# Fitting a nanobody to a DNA repair protein

A short helix and the acidic loop leading into it form the surface that this nanobody covers. The target is methylated-DNA--protein-cysteine methyltransferase from the Terrabacteria group.

Target sequence: MNKQFEAVYALVRQIPAGKVATYGQIARWLGWDHGARTVGWALRSAPAGVPWHRVVNGRGAISLFDDGEQRLRLESEGICFNALGRIDLKVYGFDGFVKV

Starting nanobody: QVQLQESGGGLVQAGGSLRLSCAASGYPFSDLSMAWYRQAPGKEREFVAAITRRGIIYYADSVKGRFTISRDNAKNTVYLQMNSLKPEDTAVYYCAAYRRGWSPSEEYWGQGTQVTVSS

Co-folded model of the target and the binder:
């Protein structure tokens, strides 16, 4: 088990339903310079139960190659997407991470 | 390209039941994730329920335990069974479809079917 990846999962588990965080936000919290890509790689390998669907990019966007599954899951948690398919991070962004 | 047709709406007393259907054509149905949304007058459209192409089901909290989504791939149809209906469920219900590579410019929606729940 990659120790960097476990640090990502511990943070992502703190994101409540109805909220999101960005790849860059998580990387910066962990003290990683330019670490957003590493966060993305960790989430591709996320174990069951890690709410990886609550992590979006810095513009509030999700992958275009998703068949709508991440969107539908987020919408079931009360998140709204605008006409451009983006989430308003001022409304839905999570900033309550605590030390592990 | 994807064409969607809803049916089954109507007027019902509170506590009653309705079953909505949405028939899809123009694309392989087993490759579509299907969803129901609703919009009441003066309100934003809100998510109700979804069933993905892989069979994973999601519900809005406001309908859990009362509504059941299902699909019949042989009939190219998604269903929404609505039980224990409340006046706040009154809305136009829309069927939507998502395919791989979805974007807002490729949204597939039905015409909507009115559901009215009287107290």
């Amino acid at each position: 088990m990659n120790k960097q990846f476990e640090a990502v999962y511990a943070l992502v588990r703190q994101i409540p339903a109805g909220k999101v965080a960005t790849y860059g936000q998580i990387a910066r919290w962990l003290g990683w310079d330019h670490g957003a890509r590493t966060v993305g790689w960790a989430l591709r390998s996320a174990p069951a139960g890690v709410p990886w669907h609550r992590v979006v990019n810095g513009r509030g966007a999700i992958s275009l190659f998703d068949d709508g599954e991440q969107r539908l899951r987020l919408e079931s948690e009360g998140i709204c997407f605008n006409a451009l398919g983006r989430i308003d991070l001022k409304v839905y962004g999570f900033d309550g991470f605590v030390k592990v | 390209q994807v064409q969607l047709q809803e049916s089954g709406g109507g007027l019902v007393q509170a506590g009653g039941s309705l079953r909505l259907s949405c028939a899809a054509s123009g694309y392989p149905f087993s490759d579509l994730s299907m969803a129901w949304y609703r919009q009441a007058p003066g309100k934003e459209r809100e998510f109700v329920a979804a069933i993905t192409r892989r069979g994973i089901i999601y519900y809005a909290d406001s309908v859990k335990g009362r509504f059941t989504i299902s699909r019949d791939n042989a009939k190219n149809t998604v269903y929404l069974q609505m039980n224990s209906l409340k006046p706040e469920d009154t809305a136009v219900y829309y069927c939507a479809a998502y395919r791989r590579g979805w974007s807002p410019s490729e949204e597939y929606w039905g015409q909507g079917t009115q559901v009215t729940v009287s107290s």

All structures and outcomes here are computed rather than measured, with each effect judged by comparing predicted interfaces.

Numbering runs sequentially along each chain, without an antibody scheme. Every residue mentioned from 62 to 85 belongs to the target, and all others belong to the binder, whose variable loops are CDR1, CDR2 and CDR3. Each design is made from, and compared with, the best so far, called the reference.

## CDR3 and the target helix

Problem: What happens with Tyr59→Ser in CDR2, plus Tyr98→Leu and Trp102→Asp in CDR3?

Solution: The model finds binding far less likely. In the reference, Tyr98 lies against the target's Gly68, Arg71 and Leu72, Trp102 rests on Arg71, and Tyr59 only grazes Ser76. The variant cannot be placed reliably, so blaming the loss of two well-packed aromatic side chains is an inference.

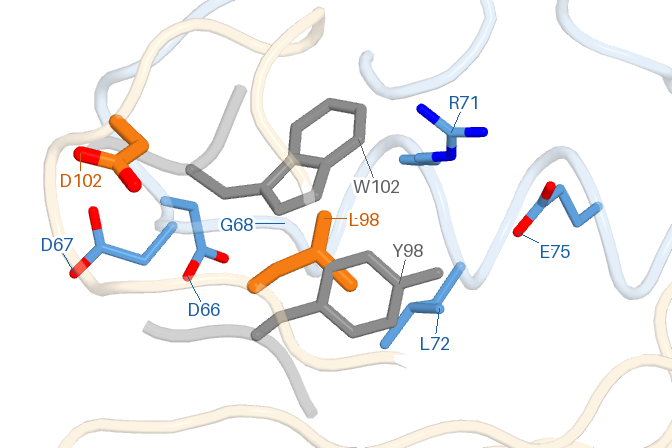
Tyr98→Leu and Trp102→Asp near target Gly68, Arg71 and Leu72, with old side chains gray, new ones orange and target residues blue. Throughout, dashed lines are the polar contacts of just the one model drawn; the text counts only contacts that most of the models share.

Problem: How do Tyr98→His and Pro104→Ser, both in CDR3, compare?

Solution: This design is about as likely to bind, by the model, and the reference stays. Histidine keeps a ring against Gly68 and Leu72 but gives up Arg71. Position 104 trades packing on target Leu84 for a hydrogen bond to the Gly85 backbone, so gains and losses may balance.

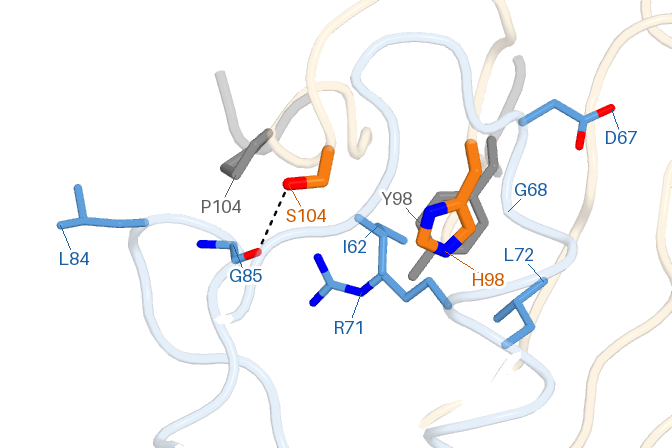
Tyr98→His and Pro104→Ser with target Gly68, Leu72, Leu84 and Gly85.

## Around the acidic patch

Problem: What if Pro104→Ser comes with Arg54→Val in CDR2?

Solution: Predicted binding becomes far less likely, and no dependable pose emerges. Arg54 forms a salt bridge with target Glu69, which valine cannot supply. Since the previous design tolerates Ser104, the lost charge is the likelier cause.

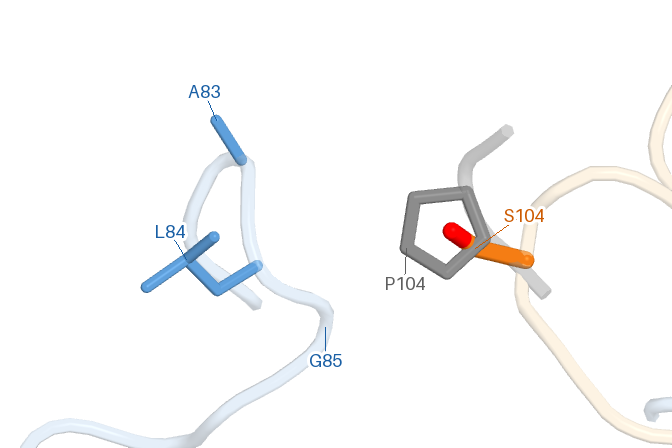
Pro104→Ser near target Ala83, Leu84 and Gly85, with the variant laid onto the reference pose.

Problem: What comes of Ser33→Ala in CDR1 together with Arg54→Gly?

Solution: The design is less likely to bind, by the model, and its placement is uncertain. Ser33 only brushes Asp67 and Leu72, whereas glycine removes the salt bridge to Glu69. This again suggests that the acidic patch needs a positive partner.

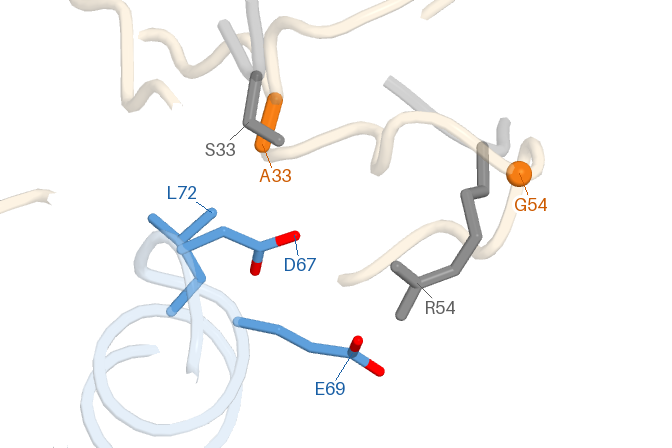
Ser33→Ala and Arg54→Gly beside target Asp67, Glu69 and Leu72.

## The CDR3 tip and the target loop

Problem: How does the binder fare with Ile56→Thr in CDR2 and Trp102→Tyr?

Solution: It is more likely to bind, by the model, and both edits enter the reference. Where tryptophan leans on Arg71, tyrosine hydrogen bonds to it, lies against Asp67 and Gly68, and pairs its backbone with that of Asp66. Thr56 still only skims Glu69, but nearby Tyr58 gains packing and a hydrogen bond there. A ring bearing a hydroxyl may suit this polar surface, although neither edit is tested alone.

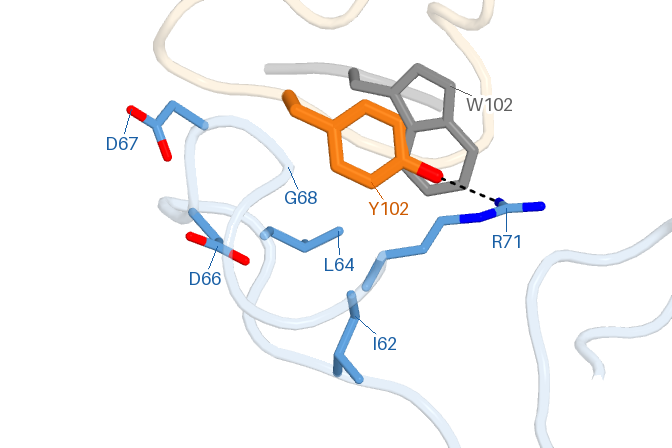
Trp102→Tyr among target Asp66, Asp67, Gly68 and Arg71.

Problem: What do the adjacent CDR3 edits Gly101→Ile and Tyr102→Phe do?

Solution: They make binding far less likely in the model. Position 102 loses its hydrogen bonds and packing, and both new residues merely graze target Phe65. Tyr98 also loses Arg71. The missing hydroxyl, a stiffer loop without glycine, or both could be responsible.

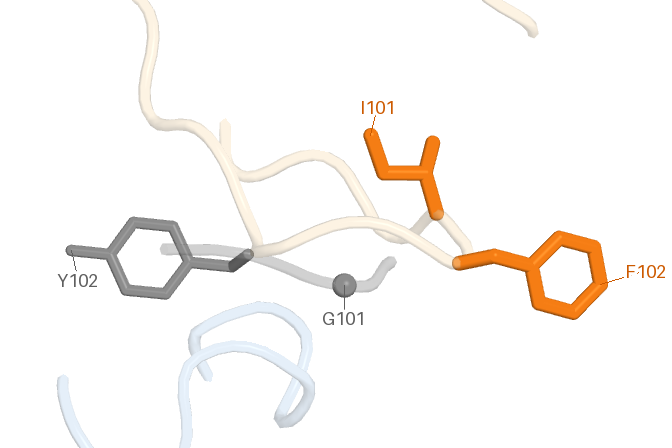
Gly101→Ile and Tyr102→Phe, with the old binder laid onto the new pose and no target residue close enough to draw.

## CDR2 along the helix face

Problem: What follows from Tyr58→Arg in CDR2 and Glu107→Trp in CDR3?

Solution: The model rates this design far less likely to bind and cannot settle on a pose. In the reference, Tyr58 spans Glu69, Leu72, Arg73 and Ser76, while Glu107 forms a salt bridge with Arg71. Tryptophan cannot keep that bridge, and Arg58 might be repelled by target Arg73.

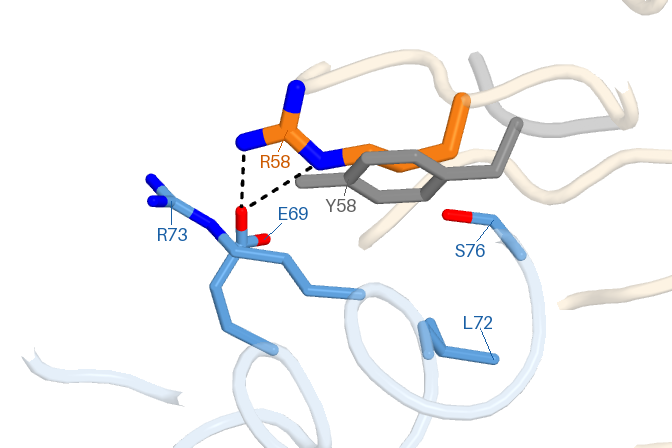
Tyr58→Arg with target Glu69, Leu72, Arg73 and Ser76.

Problem: How about Arg53→Gly and Thr56→Ser in CDR2, along with Tyr98→Arg?

Solution: Binding is less likely, by the model. Glycine forfeits the salt bridge to Asp67, and Arg98 touches Arg71 without covering Gly68 or Leu72. Tyr102 also loses its bond to Arg71. The gains, including a hydrogen bond from Ser56 to Glu69, apparently fall short.

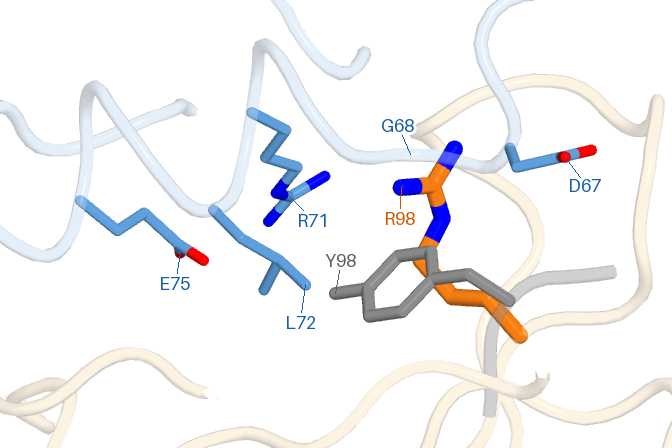
Tyr98→Arg near target Gly68, Arg71 and Leu72.

Problem: What is the effect of Ala50→Leu and Tyr58→Phe in CDR2, with Arg99→Lys in CDR3?

Solution: The design is predicted to be far less likely to bind, with no trustworthy placement. Ala50 already meets target Leu72, so leucine may crowd it. Phenylalanine lacks the hydroxyl for bonding to Glu69, while Arg99 has only marginal contacts to lose.

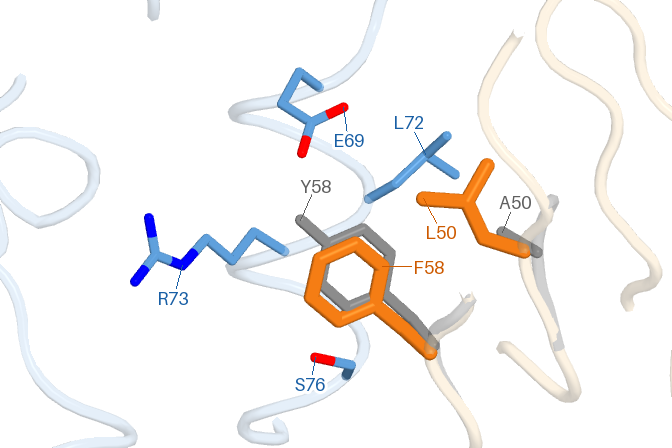
Tyr58→Phe and Ala50→Leu near target Glu69 and Leu72, with the variant laid onto the reference pose.

Problem: Where do Ser33→Asn, Tyr58→Leu and the CDR3 edit Ser105→Ala lead?

Solution: The model finds binding more likely, and all three edits carry forward. Asn33 hydrogen bonds to the Asp67 backbone, and Ala105 settles against Asp67, where serine had no steady contact. Leu58 keeps Leu72 and Arg73 but lets go of Glu69 and Ser76. The new hold on the loop may outweigh this, along with Tyr102 losing Asp67 and its bond to Arg71.

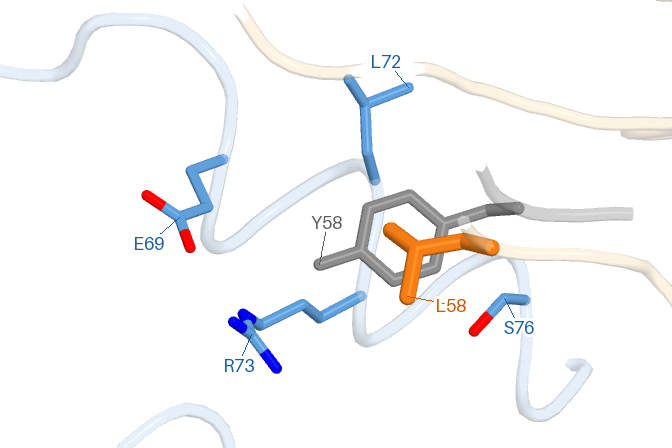
Tyr58→Leu facing target Glu69, Leu72, Arg73 and Ser76.

## CDR1, CDR3 and the target backbone

Problem: What happens with Asn33→Ser and Pro104→Gly?

Solution: This design is more likely to bind, by the model, and becomes the reference. Serine keeps the bond to the Asp67 backbone. Pro104 has no steady contact by this stage, whereas Gly104 makes a backbone hydrogen bond with target Leu64. Glycine offers flexibility and an amide hydrogen that proline lacks, which may allow the pairing. Thr52 also gains a hydrogen bond to Glu69.

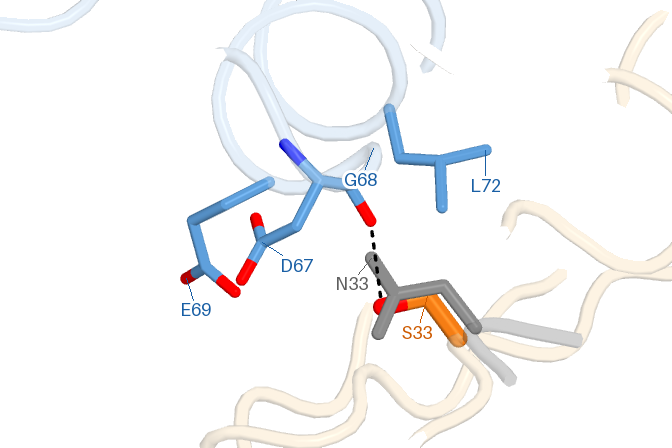
Asn33→Ser beside target Asp67, Gly68, Glu69 and Leu72.

Problem: How does the interface respond to Ser33→Val and Tyr98→Arg?

Solution: Modelled binding is far less likely. Valine exchanges the bond to Asp67 for packing on Leu72, while Arg98 leaves Leu72 and brings its positive charge close to target Arg71. Arg54 also loses a salt bridge to Asp67. Repulsion and lost polar contacts probably both contribute.

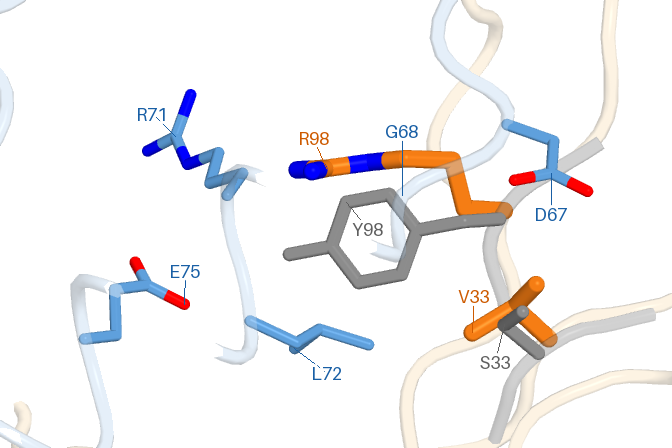
Tyr98→Arg and Ser33→Val with target Asp67, Arg71 and Leu72.

Problem: What results from Ala35→Arg in CDR1, Tyr59→Pro and Tyr98→Glu?

Solution: The binder is far less likely to bind, by the model, and adopts a different pose. Glu98 abandons the tyrosine's contacts for target Ser63 and Leu64. Arg35 reaches Ile62 and Leu64, and Pro59 makes no lasting contact. These new interactions seem a poor substitute for the original fit around Leu72.

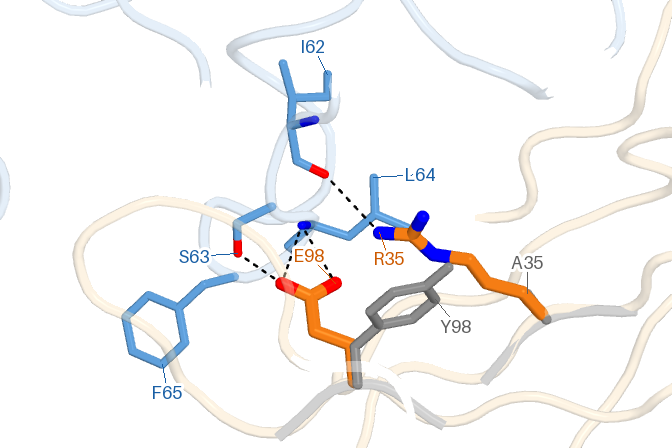
Tyr98→Glu and Ala35→Arg near target Ile62, Ser63 and Leu64, with the old binder laid onto the new pose.

## The helix and loop together

Problem: What do Ser30→Arg in CDR1, Leu58→Tyr and Gly104→Ser produce?

Solution: The model considers this design less likely to bind. Position 30 stays out of steady contact, and Tyr58 covers the same three residues as leucine. Ser104, however, loses the backbone bond to Leu64, and the hydrogen bonds from Ser33 and Thr52 disappear, which may explain the decline.

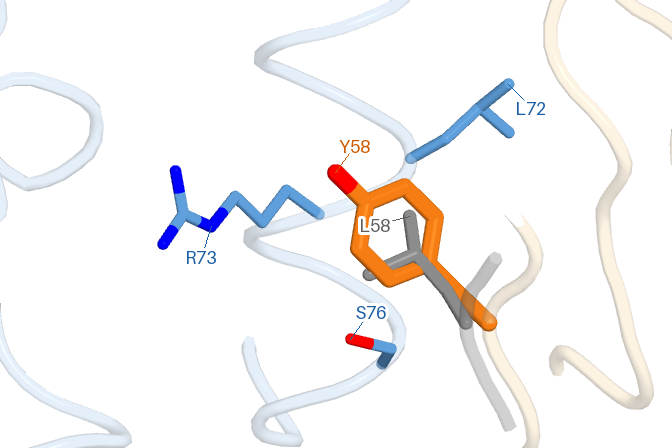
Leu58→Tyr against target Leu72, Arg73 and Ser76.

Problem: And if Leu58→Tyr is paired with Ala105→Ser?

Solution: Binding is predicted to be far less likely. The edited residues' contacts do not explain this, since Tyr58 gains a hydrogen bond to Glu69 and Ser105 still touches Asp67. Elsewhere, Thr56 loses its bonds to Glu69 and Arg73, and framework Phe47 loses Leu72, as it does in the previous design. The larger ring may now disturb its neighbours.

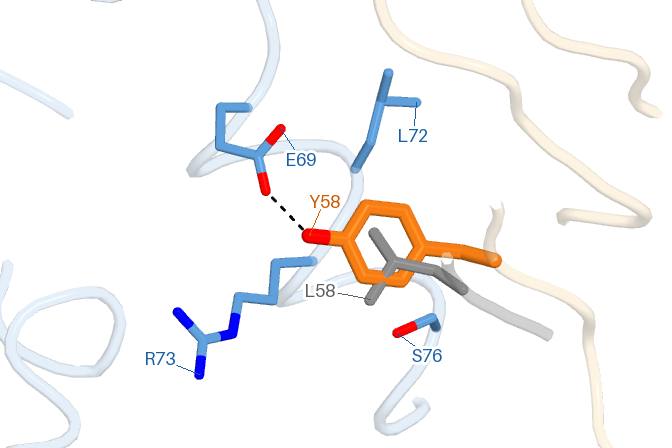
Leu58→Tyr alongside target Glu69, Leu72, Arg73 and Ser76.

Problem: What is the outcome of Ser33→Asp, Ala50→Asp and Tyr98→Asn?

Solution: By the model, binding is far less likely, and the pose is unresolved. Judging from the reference, Asp33 would face acidic Asp67, Asp50 would press a charge against nonpolar Leu72, and Asn98 would give up aromatic packing. Any of these could hurt.

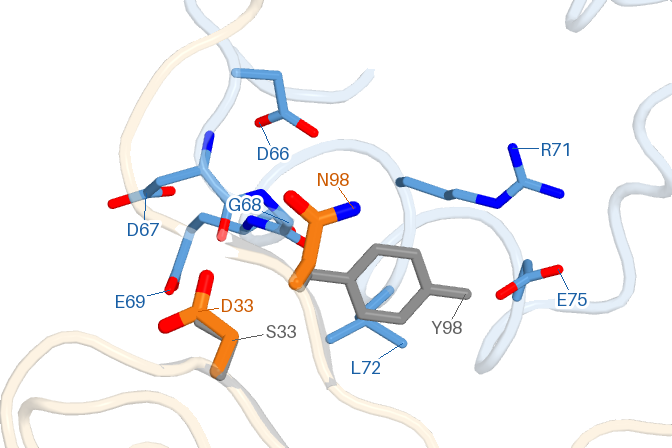
Tyr98→Asn and Ser33→Asp near target Asp67, Arg71 and Leu72, with the variant laid onto the reference pose.

Problem: How do Thr52→His in CDR2 and Arg100→Leu in CDR3 perform?

Solution: They leave the design far less likely to bind in the model. His52 hydrogen bonds to Asp67 instead of Glu69, and Thr56 loses both of its bonds. Leu100 lies along Phe65, Asp66 and Asp67 but lacks arginine's bond to the Phe65 backbone. Extra packing seems not to replace charge and hydrogen bonds on this acidic surface.

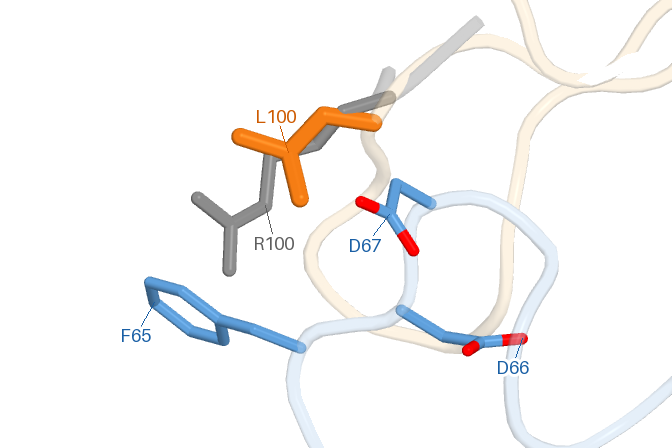
Arg100→Leu along target Phe65, Asp66 and Asp67.

Problem: What about Ala50→Arg with Ser103→Gly in CDR3?

Solution: The model finds binding far less likely and offers no reliable pose. Ser103 hardly reaches Leu64, whereas Ala50 sits directly against Leu72. Like the leucine and aspartate tried there, arginine may be too large, although each comes with other edits.

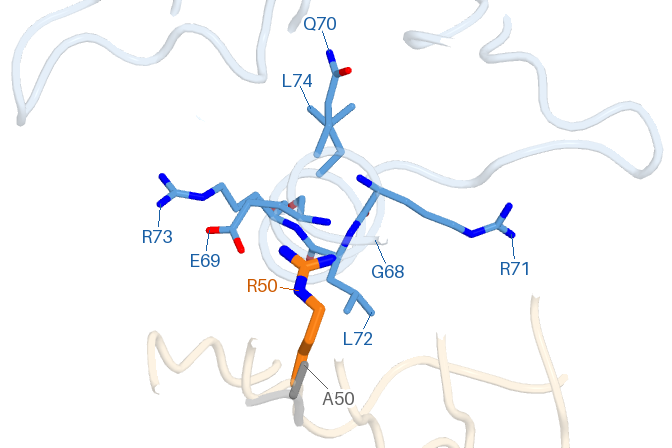
Ala50→Arg near target Glu69, Leu72 and Arg73, with the variant laid onto the reference pose.

## The whole interface

The best design is the reference formed by Asn33→Ser and Pro104→Gly. It differs from the start by Ile56→Thr, Tyr58→Leu, Trp102→Tyr, Pro104→Gly and Ser105→Ala. The model is confident in its interface and finds it far more likely to bind than the starting nanobody.

Final sequence: QVQLQESGGGLVQAGGSLRLSCAASGYPFSDLSMAWYRQAPGKEREFVAAITRRGTILYADSVKGRFTISRDNAKNTVYLQMNSLKPEDTAVYYCAAYRRGYSGAEEYWGQGTQVTVSS

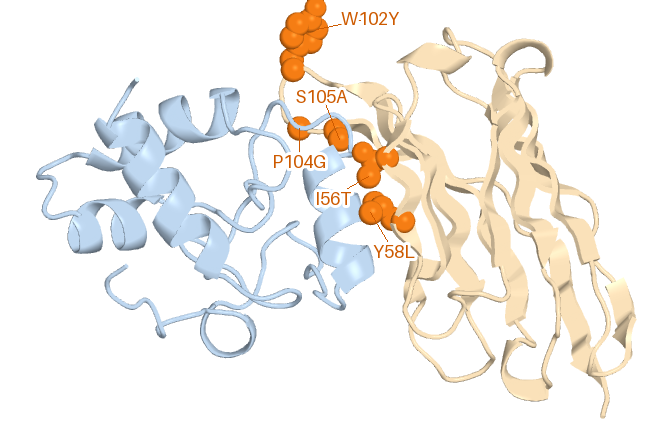
The final complex, with the target pale blue, the binder pale orange and side chains that differ from the start as orange spheres.

The predictions favor close packing around target Leu72, using Phe47, a small Ala50, leucine at 58 and a ring at 98. Around that centre, they favor complementary charges: Arg53, Arg54 and Arg100 toward the acidic patch of Asp67 and Glu69, and Glu107 toward Arg71. Small hydroxyl side chains at 33, 52 and 56 supply hydrogen bonds, as does framework Tyr37 to Glu75. In CDR3, the favored combination keeps Gly101 and Tyr102, with Gly104 bonding to the Leu64 backbone and Ala105 against Asp67.

Because the edits come in groups, these individual preferences remain inferences. Taken together, the predictions argue against bulk or charge at 50, losing the ring at 98, and removing the arginines that face the target's acidic residues.